Designing a minibinder for a Bacillaceae DUF2507 protein

The surface to be covered on this DUF2507 domain-containing protein from Bacillaceae is a helical face bordered by loops and a strand, with both nonpolar and charged side chains. The binder is a helical protein of 87 residues.

Target sequence: MVSENNDAPSYASYILRHELLPLLLGEDEEMILYWAGKALARKHKDITEETLASWFQEAGWGTLELQQEKRKEKTYLLHPPAVDPARPFSLEAGFLAQTAEHDKEMLAEATYVIKKKKPVTVEIKVQWDRKDIVTRNEDEQA

Starting binder: SERERLRARLREALATLREVVVPGIPPAALEIFQQQAEDLRMSRLDKEQAIAFMERYKRELEENGAPPKYVKAAEEVIAVLREALAQ

A model of the two together, with the target as the first chain:
Amino acid sequence: MVSENNDAPSYASYILRHELLPLLLGEDEEMILYWAGKALARKHKDITEETLASWFQEAGWGTLELQQEKRKEKTYLLHPPAVDPARPFSLEAGFLAQTAEHDKEMLAEATYVIKKKKPVTVEIKVQWDRKDIVTRNEDEQA
Amino acid sequence: SERERLRARLREALATLREVVVPGIPPAALEIFQQQAEDLRMSRLDKEQAIAFMERYKRELEENGAPPKYVKAAEEVIAVLREALAQ
Repeated sequence: MVSENNDAPSYASYILRHELLPLLLGEDEEMILYWAGKALARKHKDITEETLASWFQEAGWGTLELQQEKRKEKTYLLHPPAVDPARPFSLEAGFLAQTAEHDKEMLAEATYVIKKKKPVTVEIKVQWDRKDIVTRNEDEQA
Repeated sequence: SERERLRARLREALATLREVVVPGIPPAALEIFQQQAEDLRMSRLDKEQAIAFMERYKRELEENGAPPKYVKAAEEVIAVLREALAQ
């Protein structure tokens, strides 16, 4: 069996992330990717904290490490598979926010900061229980 | 219920906005916005981002001379989100 799509080099990811998505999404790229990351996580509800890092590898998003978990927040460190100093990481952040929302059953949000550029290292902070608790008036959502 | 009424207002306004193409804003932006917002289960940050996006959408409609009904639809989306944020 030949699977050339699964063996696509970092150049394919580079074209997608650095050229195609900015062209298609324009100045709204950060926001759209954040929401798209949440939407993507909703399509992959079976992914848990245990399988999250392997999924990131399969998706070509890089190496994900859970650095710290506190009562109302998590901090992840992301090492993308290639040098991507000029691209957004809001897709990854949105995915992680939604995954946390599934796990905690609370609304969650995430932000990120690029900690280093050589190699690129991204810190992603996910927070929940910010007064938009999912259980409020939940019978209206059925 | 109040949430169901907000959802109905949102759905109607978004249906109106989908009738027009806004130069400078990709169609995918409105689609993902709708998917994110349709059940009003958004964090405060998400609601603030949604409002900011729709304010930009409204400005683009105005700058491109869109018929008033589309500007009003964008205003209605913003109003619904602000009401949802106040709760």

Every structure and binding verdict here is computed, not measured. Each variant is built on and compared with the working design, the best one so far.

Could A29G, Q36A, L45F and D46H cost the binder some of its predicted grip?

Prediction: Yes, the grip loosens greatly. Originally, binder Ala29 and Gln36 rest on target Ile32 and Trp35 respectively, Leu45 meets target Glu109, and Asp46 forms a salt bridge with target Lys38. The variant has no reliable placement. Lost packing and a lost charge pair are plausible causes, but cannot be separated.

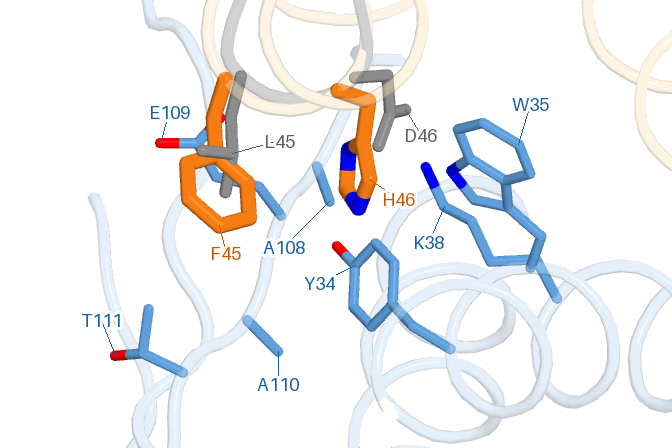
D46H and L45F, overlaid on the earlier pose near target Lys38 and Glu109, with old side chains gray, new ones orange and target residues blue. Only one of the repeated predictions is pictured each time, with dashes for its possible hydrogen bonds; the text counts only contacts that most of the models share.

Would D46E and F53M tighten or loosen the modelled grip?

Prediction: Tighten it, and both changes are kept. In a shifted pose, binder Glu46 retains the salt bridge to target Lys38, lies against target Tyr34 and hydrogen-bonds to target Trp35. Binder Met53 keeps phenylalanine's contacts with target Asp28 and Met31 and adds Trp35. Greater reach at one position and flexibility at the other may both help.

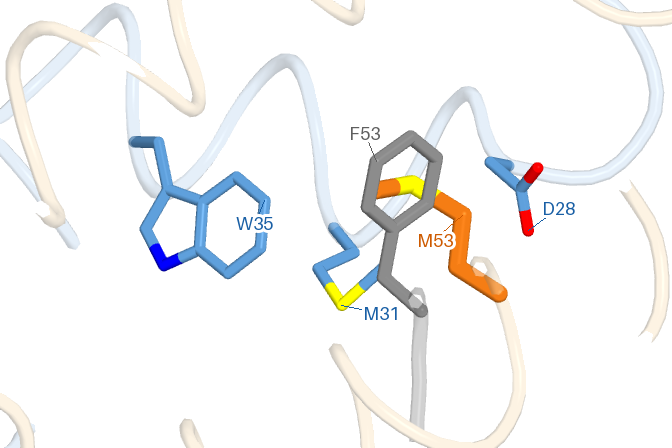
F53M beside target Asp28, Met31 and Trp35.

Is the A28I, S43A, E46M variant expected to bind worse than the working design?

Prediction: Yes, far worse. Binder Ala28 only grazes target Leu25, but the other changes remove the hydroxyl at a position bonded to target Glu109 and the charge paired with target Lys38. These polar losses may be why no dependable pose emerges.

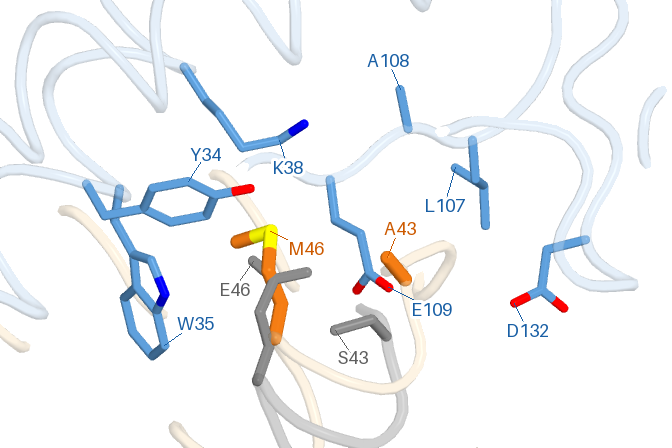
E46M and S43A near target Tyr34, Trp35, Lys38 and Glu109.

Could F33I and R41K weaken the predicted hold?

Prediction: Yes, sharply. Beforehand, binder Phe33 leans on target Trp35 and Arg41 on target Val134; afterwards, the binder's position is uncertain. Both changes look conservative, yet isoleucine lacks the aromatic face and lysine the flat guanidinium group, and either could matter.

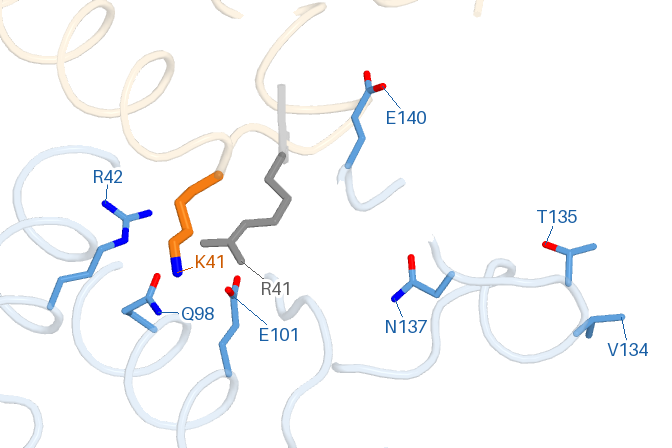
R41K near target Arg42, Glu101 and Val134.

Would R11G and S43F tighten or loosen the computed grip?

Prediction: Loosen it greatly, leaving no trustworthy pose. Phenylalanine probably crowds the spot where binder Ser43 hydrogen-bonds to target Glu109. Binder Arg11 has no lasting target contact, though glycine could destabilize its helix.

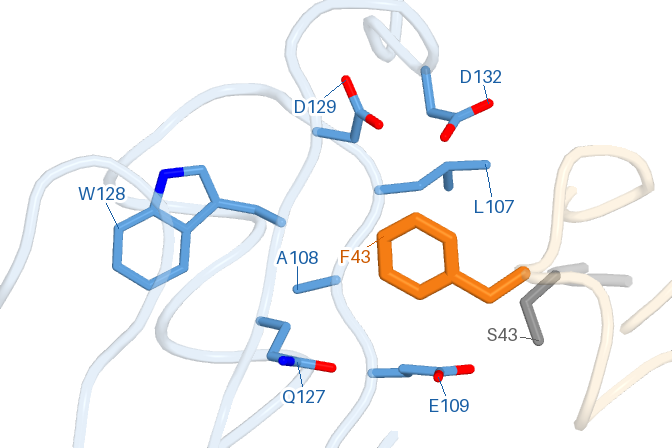
S43F near target Leu107, Ala108 and Glu109.

Is the R3E, Q36M, S43T variant a worse predicted binder than the working design?

Prediction: No, it is better, and all three changes carry forward. Binder Met36 gives up glutamine's hydrogen bond to target Arg42 but spreads across target Trp35, Lys38, Ala39 and Arg42, whose ring and carbon chains suit a nonpolar partner. Binder Thr43 keeps the bond to target Glu109 and adds packing there and against Leu107. Binder Glu46 gains a hydrogen bond to target Tyr34, while Glu3 merely brushes target Thr135. The broader packing is the likeliest benefit.

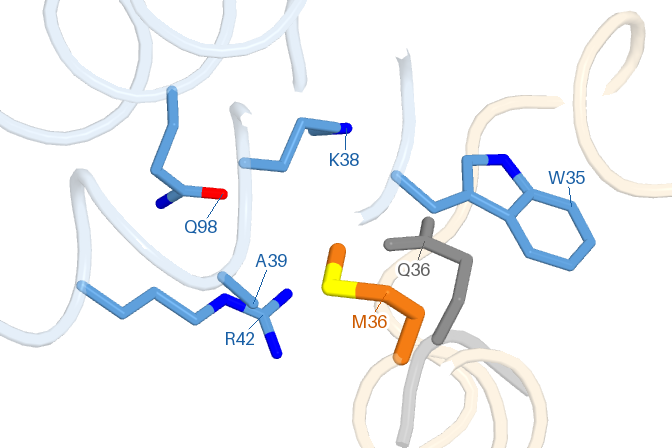
Q36M among target Trp35, Lys38, Ala39 and Arg42.

Could M53Y and A79R cost the binder some modelled grip?

Prediction: No, the grip stays about as before, and neither is adopted. Binder Tyr53 still meets target Asp28 and Met31 but exchanges Trp35 for Ile32. Position 79 stays off the interface. Gains elsewhere, including binder Pro26 against target Leu24, seem to offset losses such as binder Tyr57's hydrogen bond to target Asp28.

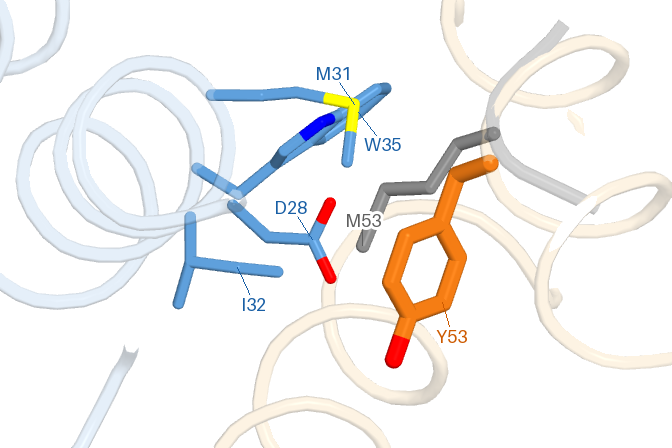
M53Y beside target Asp28, Met31, Ile32 and Trp35.

Would R41W, T43N, R44H and R56N tighten or loosen the predicted grip?

Prediction: Loosen it severely, and the binder cannot be placed with confidence. The changes remove binder Arg56's salt bridges to target Glu27 and Asp28 and replace Thr43, the partner of target Leu107 and Glu109. That probably outweighs any relief of repulsion between binder Arg41 and target Arg42.

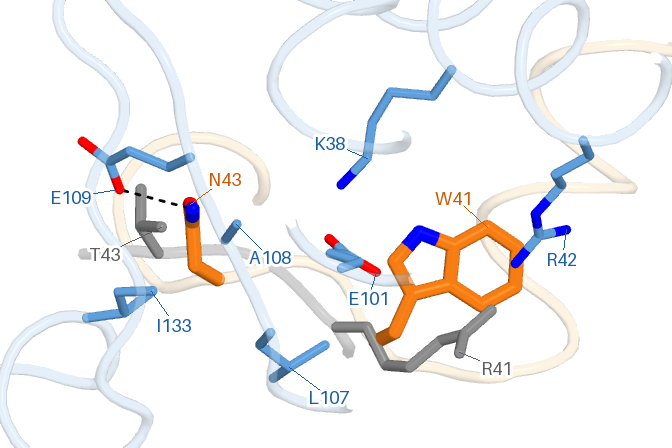
T43N and R41W near target Arg42, Leu107 and Glu109.

Is the L30F, K47L variant expected to bind worse than the working design?

Prediction: Yes, much worse. Neither position steadily touches the target before or after, so the contacts do not explain the drop.

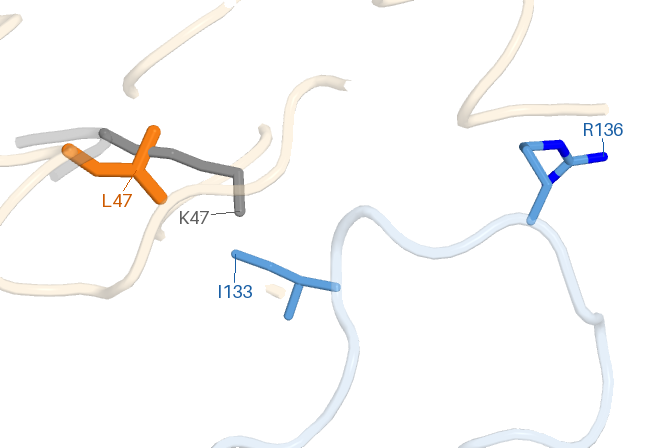
K47L near target Ile133 and Arg136.

Could M36S, D39F, L40S and R41S erode the computed grip?

Prediction: Yes, by a wide margin. Binder Ser36 reaches only target Trp35, losing methionine's contacts with Lys38, Ala39 and Arg42. Binder Ser41 just skims target Leu107, where arginine sat firmly, and Phe39 and Ser40 find no steady partner. The serines appear too short to cover this surface.

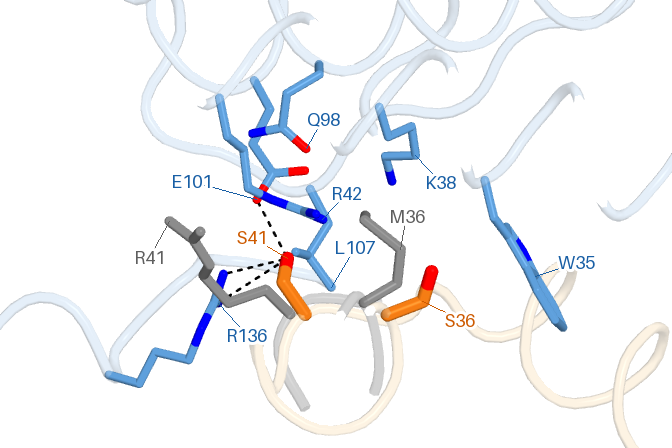
R41S and M36S near target Trp35, Lys38, Arg42 and Leu107.

Would K47L and M53Y tighten or loosen the modelled grip?

Prediction: Neither, likely, so the working design stands. The pose shifts, and binder Tyr53 again trades target Trp35 for Ile32, with the same gains and losses elsewhere. Binder Leu47 remains out of contact and seems harmless, which points to L30F as the cause of the earlier drop.

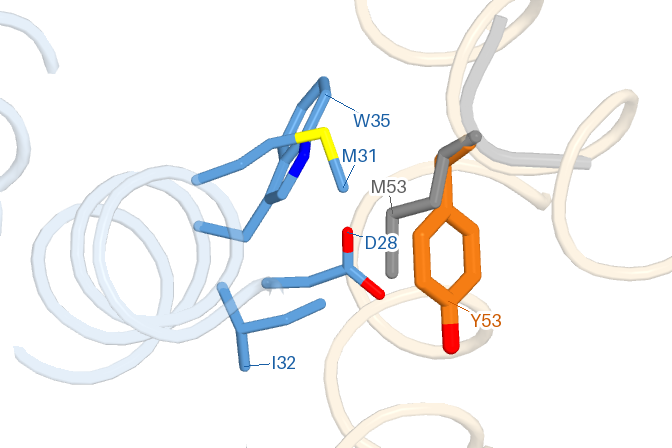
M53Y with target Asp28, Met31, Ile32 and Trp35.

Is the L40I, Q49S, A50L variant a poorer predicted binder than the working design?

Prediction: Yes, far poorer. Binder positions 49 and 50 still meet target Met31 and Trp35 respectively, and 40 stays clear. However, the pose moves, parting binder Phe33 from target Trp35 and Thr43 from target Leu107, and bringing Glu46 near the like-charged target Glu109. The bulkier leucine at 50 may act as a wedge.

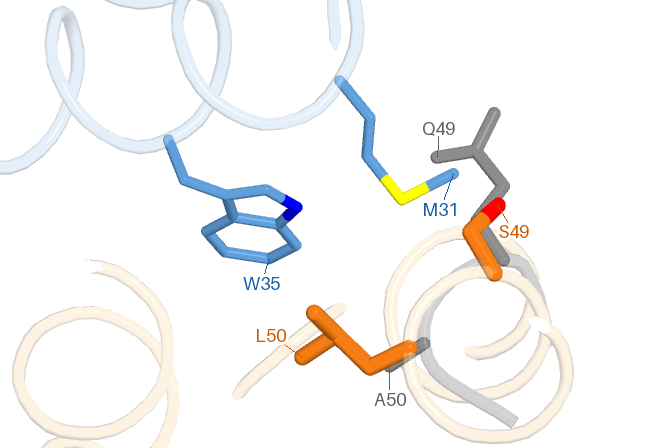
A50L and Q49S beside target Met31 and Trp35.

Could E3T, E4Y, R7F and R41E cost the binder some predicted grip?

Prediction: Yes, a great deal. The first-helix changes leave only glancing contacts with the target's tail. Binder Glu41 keeps arginine's contact with target Leu107 without the like charge beside target Arg42, which looks helpful. Binder Thr43 does lose target Leu107, but the contacts explain the result only partly.

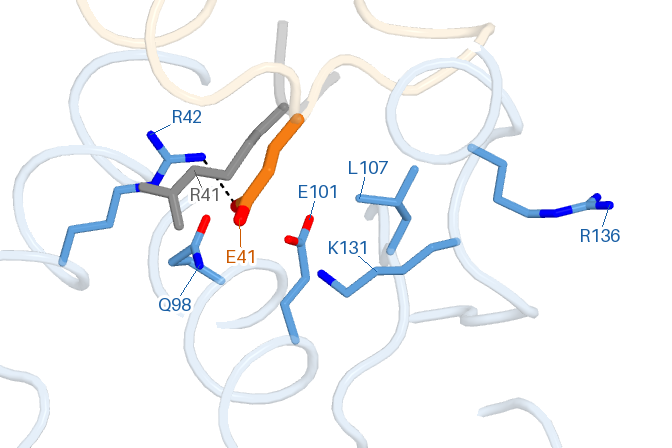
R41E near target Arg42, Glu101 and Leu107.

Would I32V and T43Y tighten or loosen the computed hold?

Prediction: Loosen it greatly. Binder Tyr43 keeps threonine's contacts, including a hydrogen bond to target Glu109, and adds target Asp132. Binder Val32 exchanges target Ala36 for target Ile32. Yet the pose shifts, and binder Phe33 and Ala50 both leave target Trp35, a loss the new contacts apparently cannot repay.

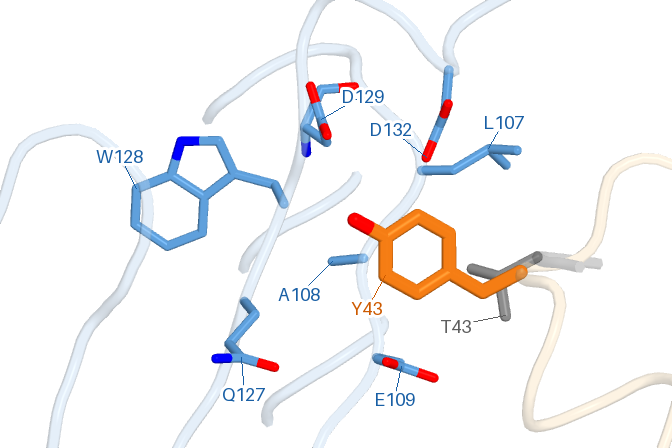
T43Y near target Leu107, Glu109 and Asp132.

Is the R7A, Q35L, D39E, R56E variant expected to bind worse than the working design?

Prediction: Yes, it is worse. Binder Leu35 settles against target Ala39 and makes a backbone hydrogen bond to target Arg42, while positions 7 and 39 lose only faint contacts. The likely cost is binder Glu56, which replaces salt bridges to target Glu27 and Asp28 with a negative charge beside Glu27.

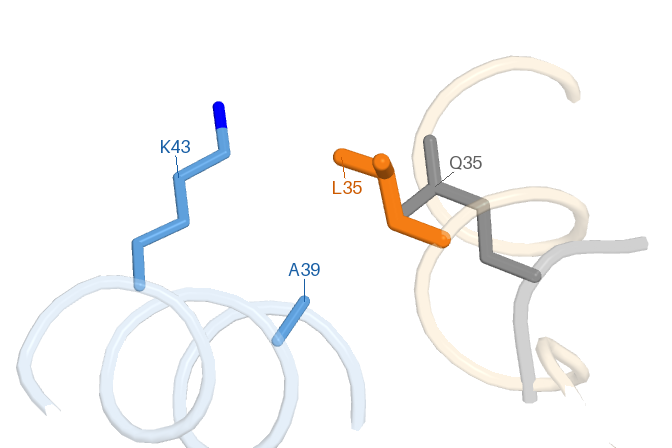
Q35L beside target Ala39 and Lys43.

Could E19G, P26S, Q34M and M53Y cost the binder some modelled grip?

Prediction: No, the grip tightens greatly, and this becomes the working design. Binder Ser26 keeps proline's contact with target Leu25 and adds a hydrogen bond to the backbone of target Leu24. In a shifted pose, binder Tyr53 and Ile32 both reach target Ile32, although some contacts go, including binder Ala50 with target Trp35. Binder Gly19 and Met34 have no steady target partners. Since earlier M53Y variants make little difference, Ser26 is a plausible source of the gain, but no variant isolates it.

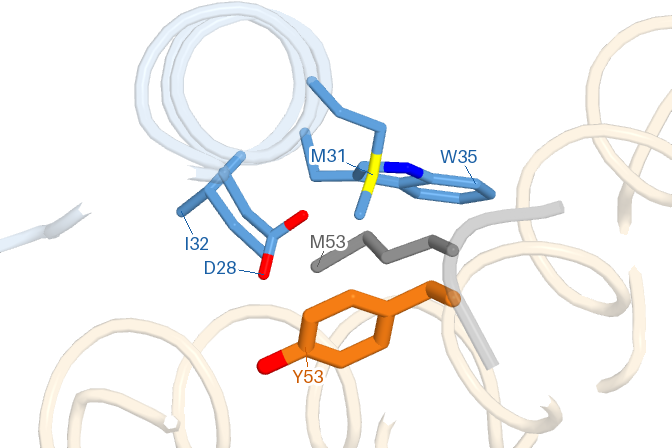
M53Y near target Asp28, Met31, Ile32 and Trp35.

Would E3Q and Y53A tighten or loosen the predicted grip?

Prediction: Loosen it drastically. Binder position 3 is off the interface either way. Binder Tyr53 covers target Asp28, Met31 and Ile32, whereas alanine hardly reaches Met31, so the missing ring is the probable cause.

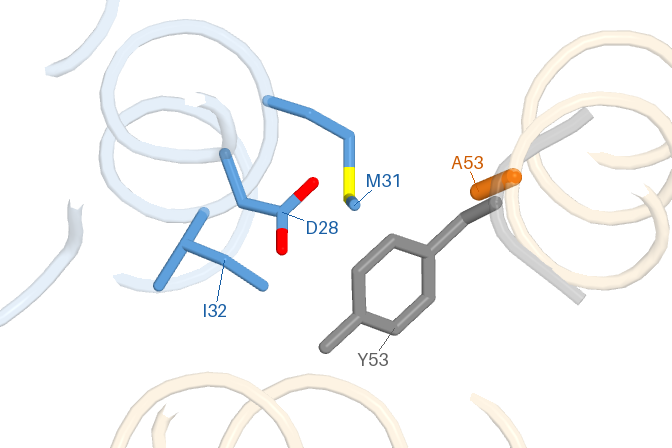
Y53A beside target Asp28, Met31 and Ile32.

Is the K47L, A66Q variant a worse predicted binder than the working design?

Prediction: No, it is about equivalent, and is not adopted. Binder position 47 loses only a faint touch on target Ile133, and position 66 stays out of contact.

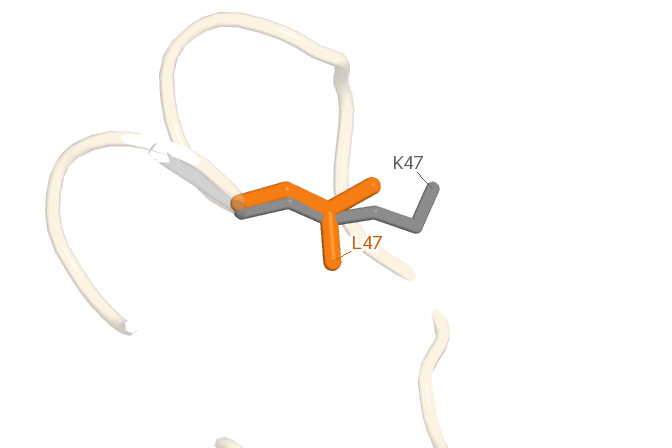
K47L with the old binder overlaid on the new pose and no target residue near enough to draw.

The best design overall carries R3E, E19G, P26S, Q34M, Q36M, S43T, D46E and F53Y. It is predicted to bind far better than the start, with a confidently modelled interface.

Final binder: SEEERLRARLREALATLRGVVVPGISPAALEIFMQMAEDLRMTRLEKEQAIAYMERYKRELEENGAPPKYVKAAEEVIAVLREALAQ

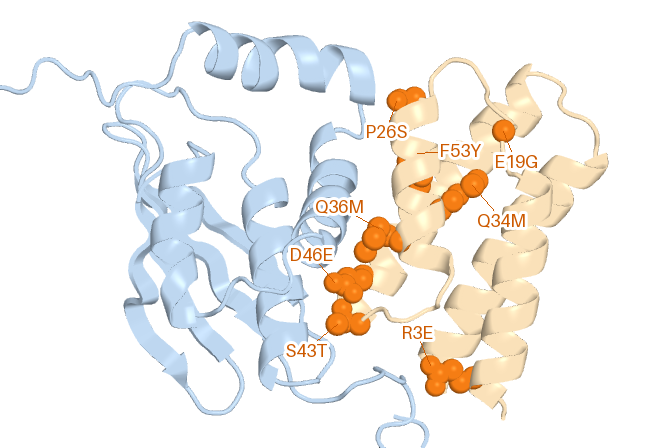
The final complex, target pale blue and binder pale orange, with side chains that differ from the start as orange spheres.

The predictions favor a binder that covers the target helix from Met31 to Ala39, especially Trp35, with well-fitted, largely nonpolar side chains. On the binder, that means alanine at 29, isoleucine at 32, a long methionine at 36 and a substantial residue such as tyrosine or methionine at 53.

Around this patch they favor matched polar partners: binder Ser26 for the backbone of target Leu24, a small hydroxyl-bearing residue at 43 for target Glu109, Glu46 for target Tyr34 and Lys38, Asp39 for target Arg42, and Arg56 for target Glu27 and Asp28.

They disfavor variants that shrink binder positions 36 or 53, put bulk at 43 or 50, remove the negative charge at 46 or the positive charge at 56, or replace Leu30 with phenylalanine. Because the changes come in groups, each of these single-position preferences remains an inference.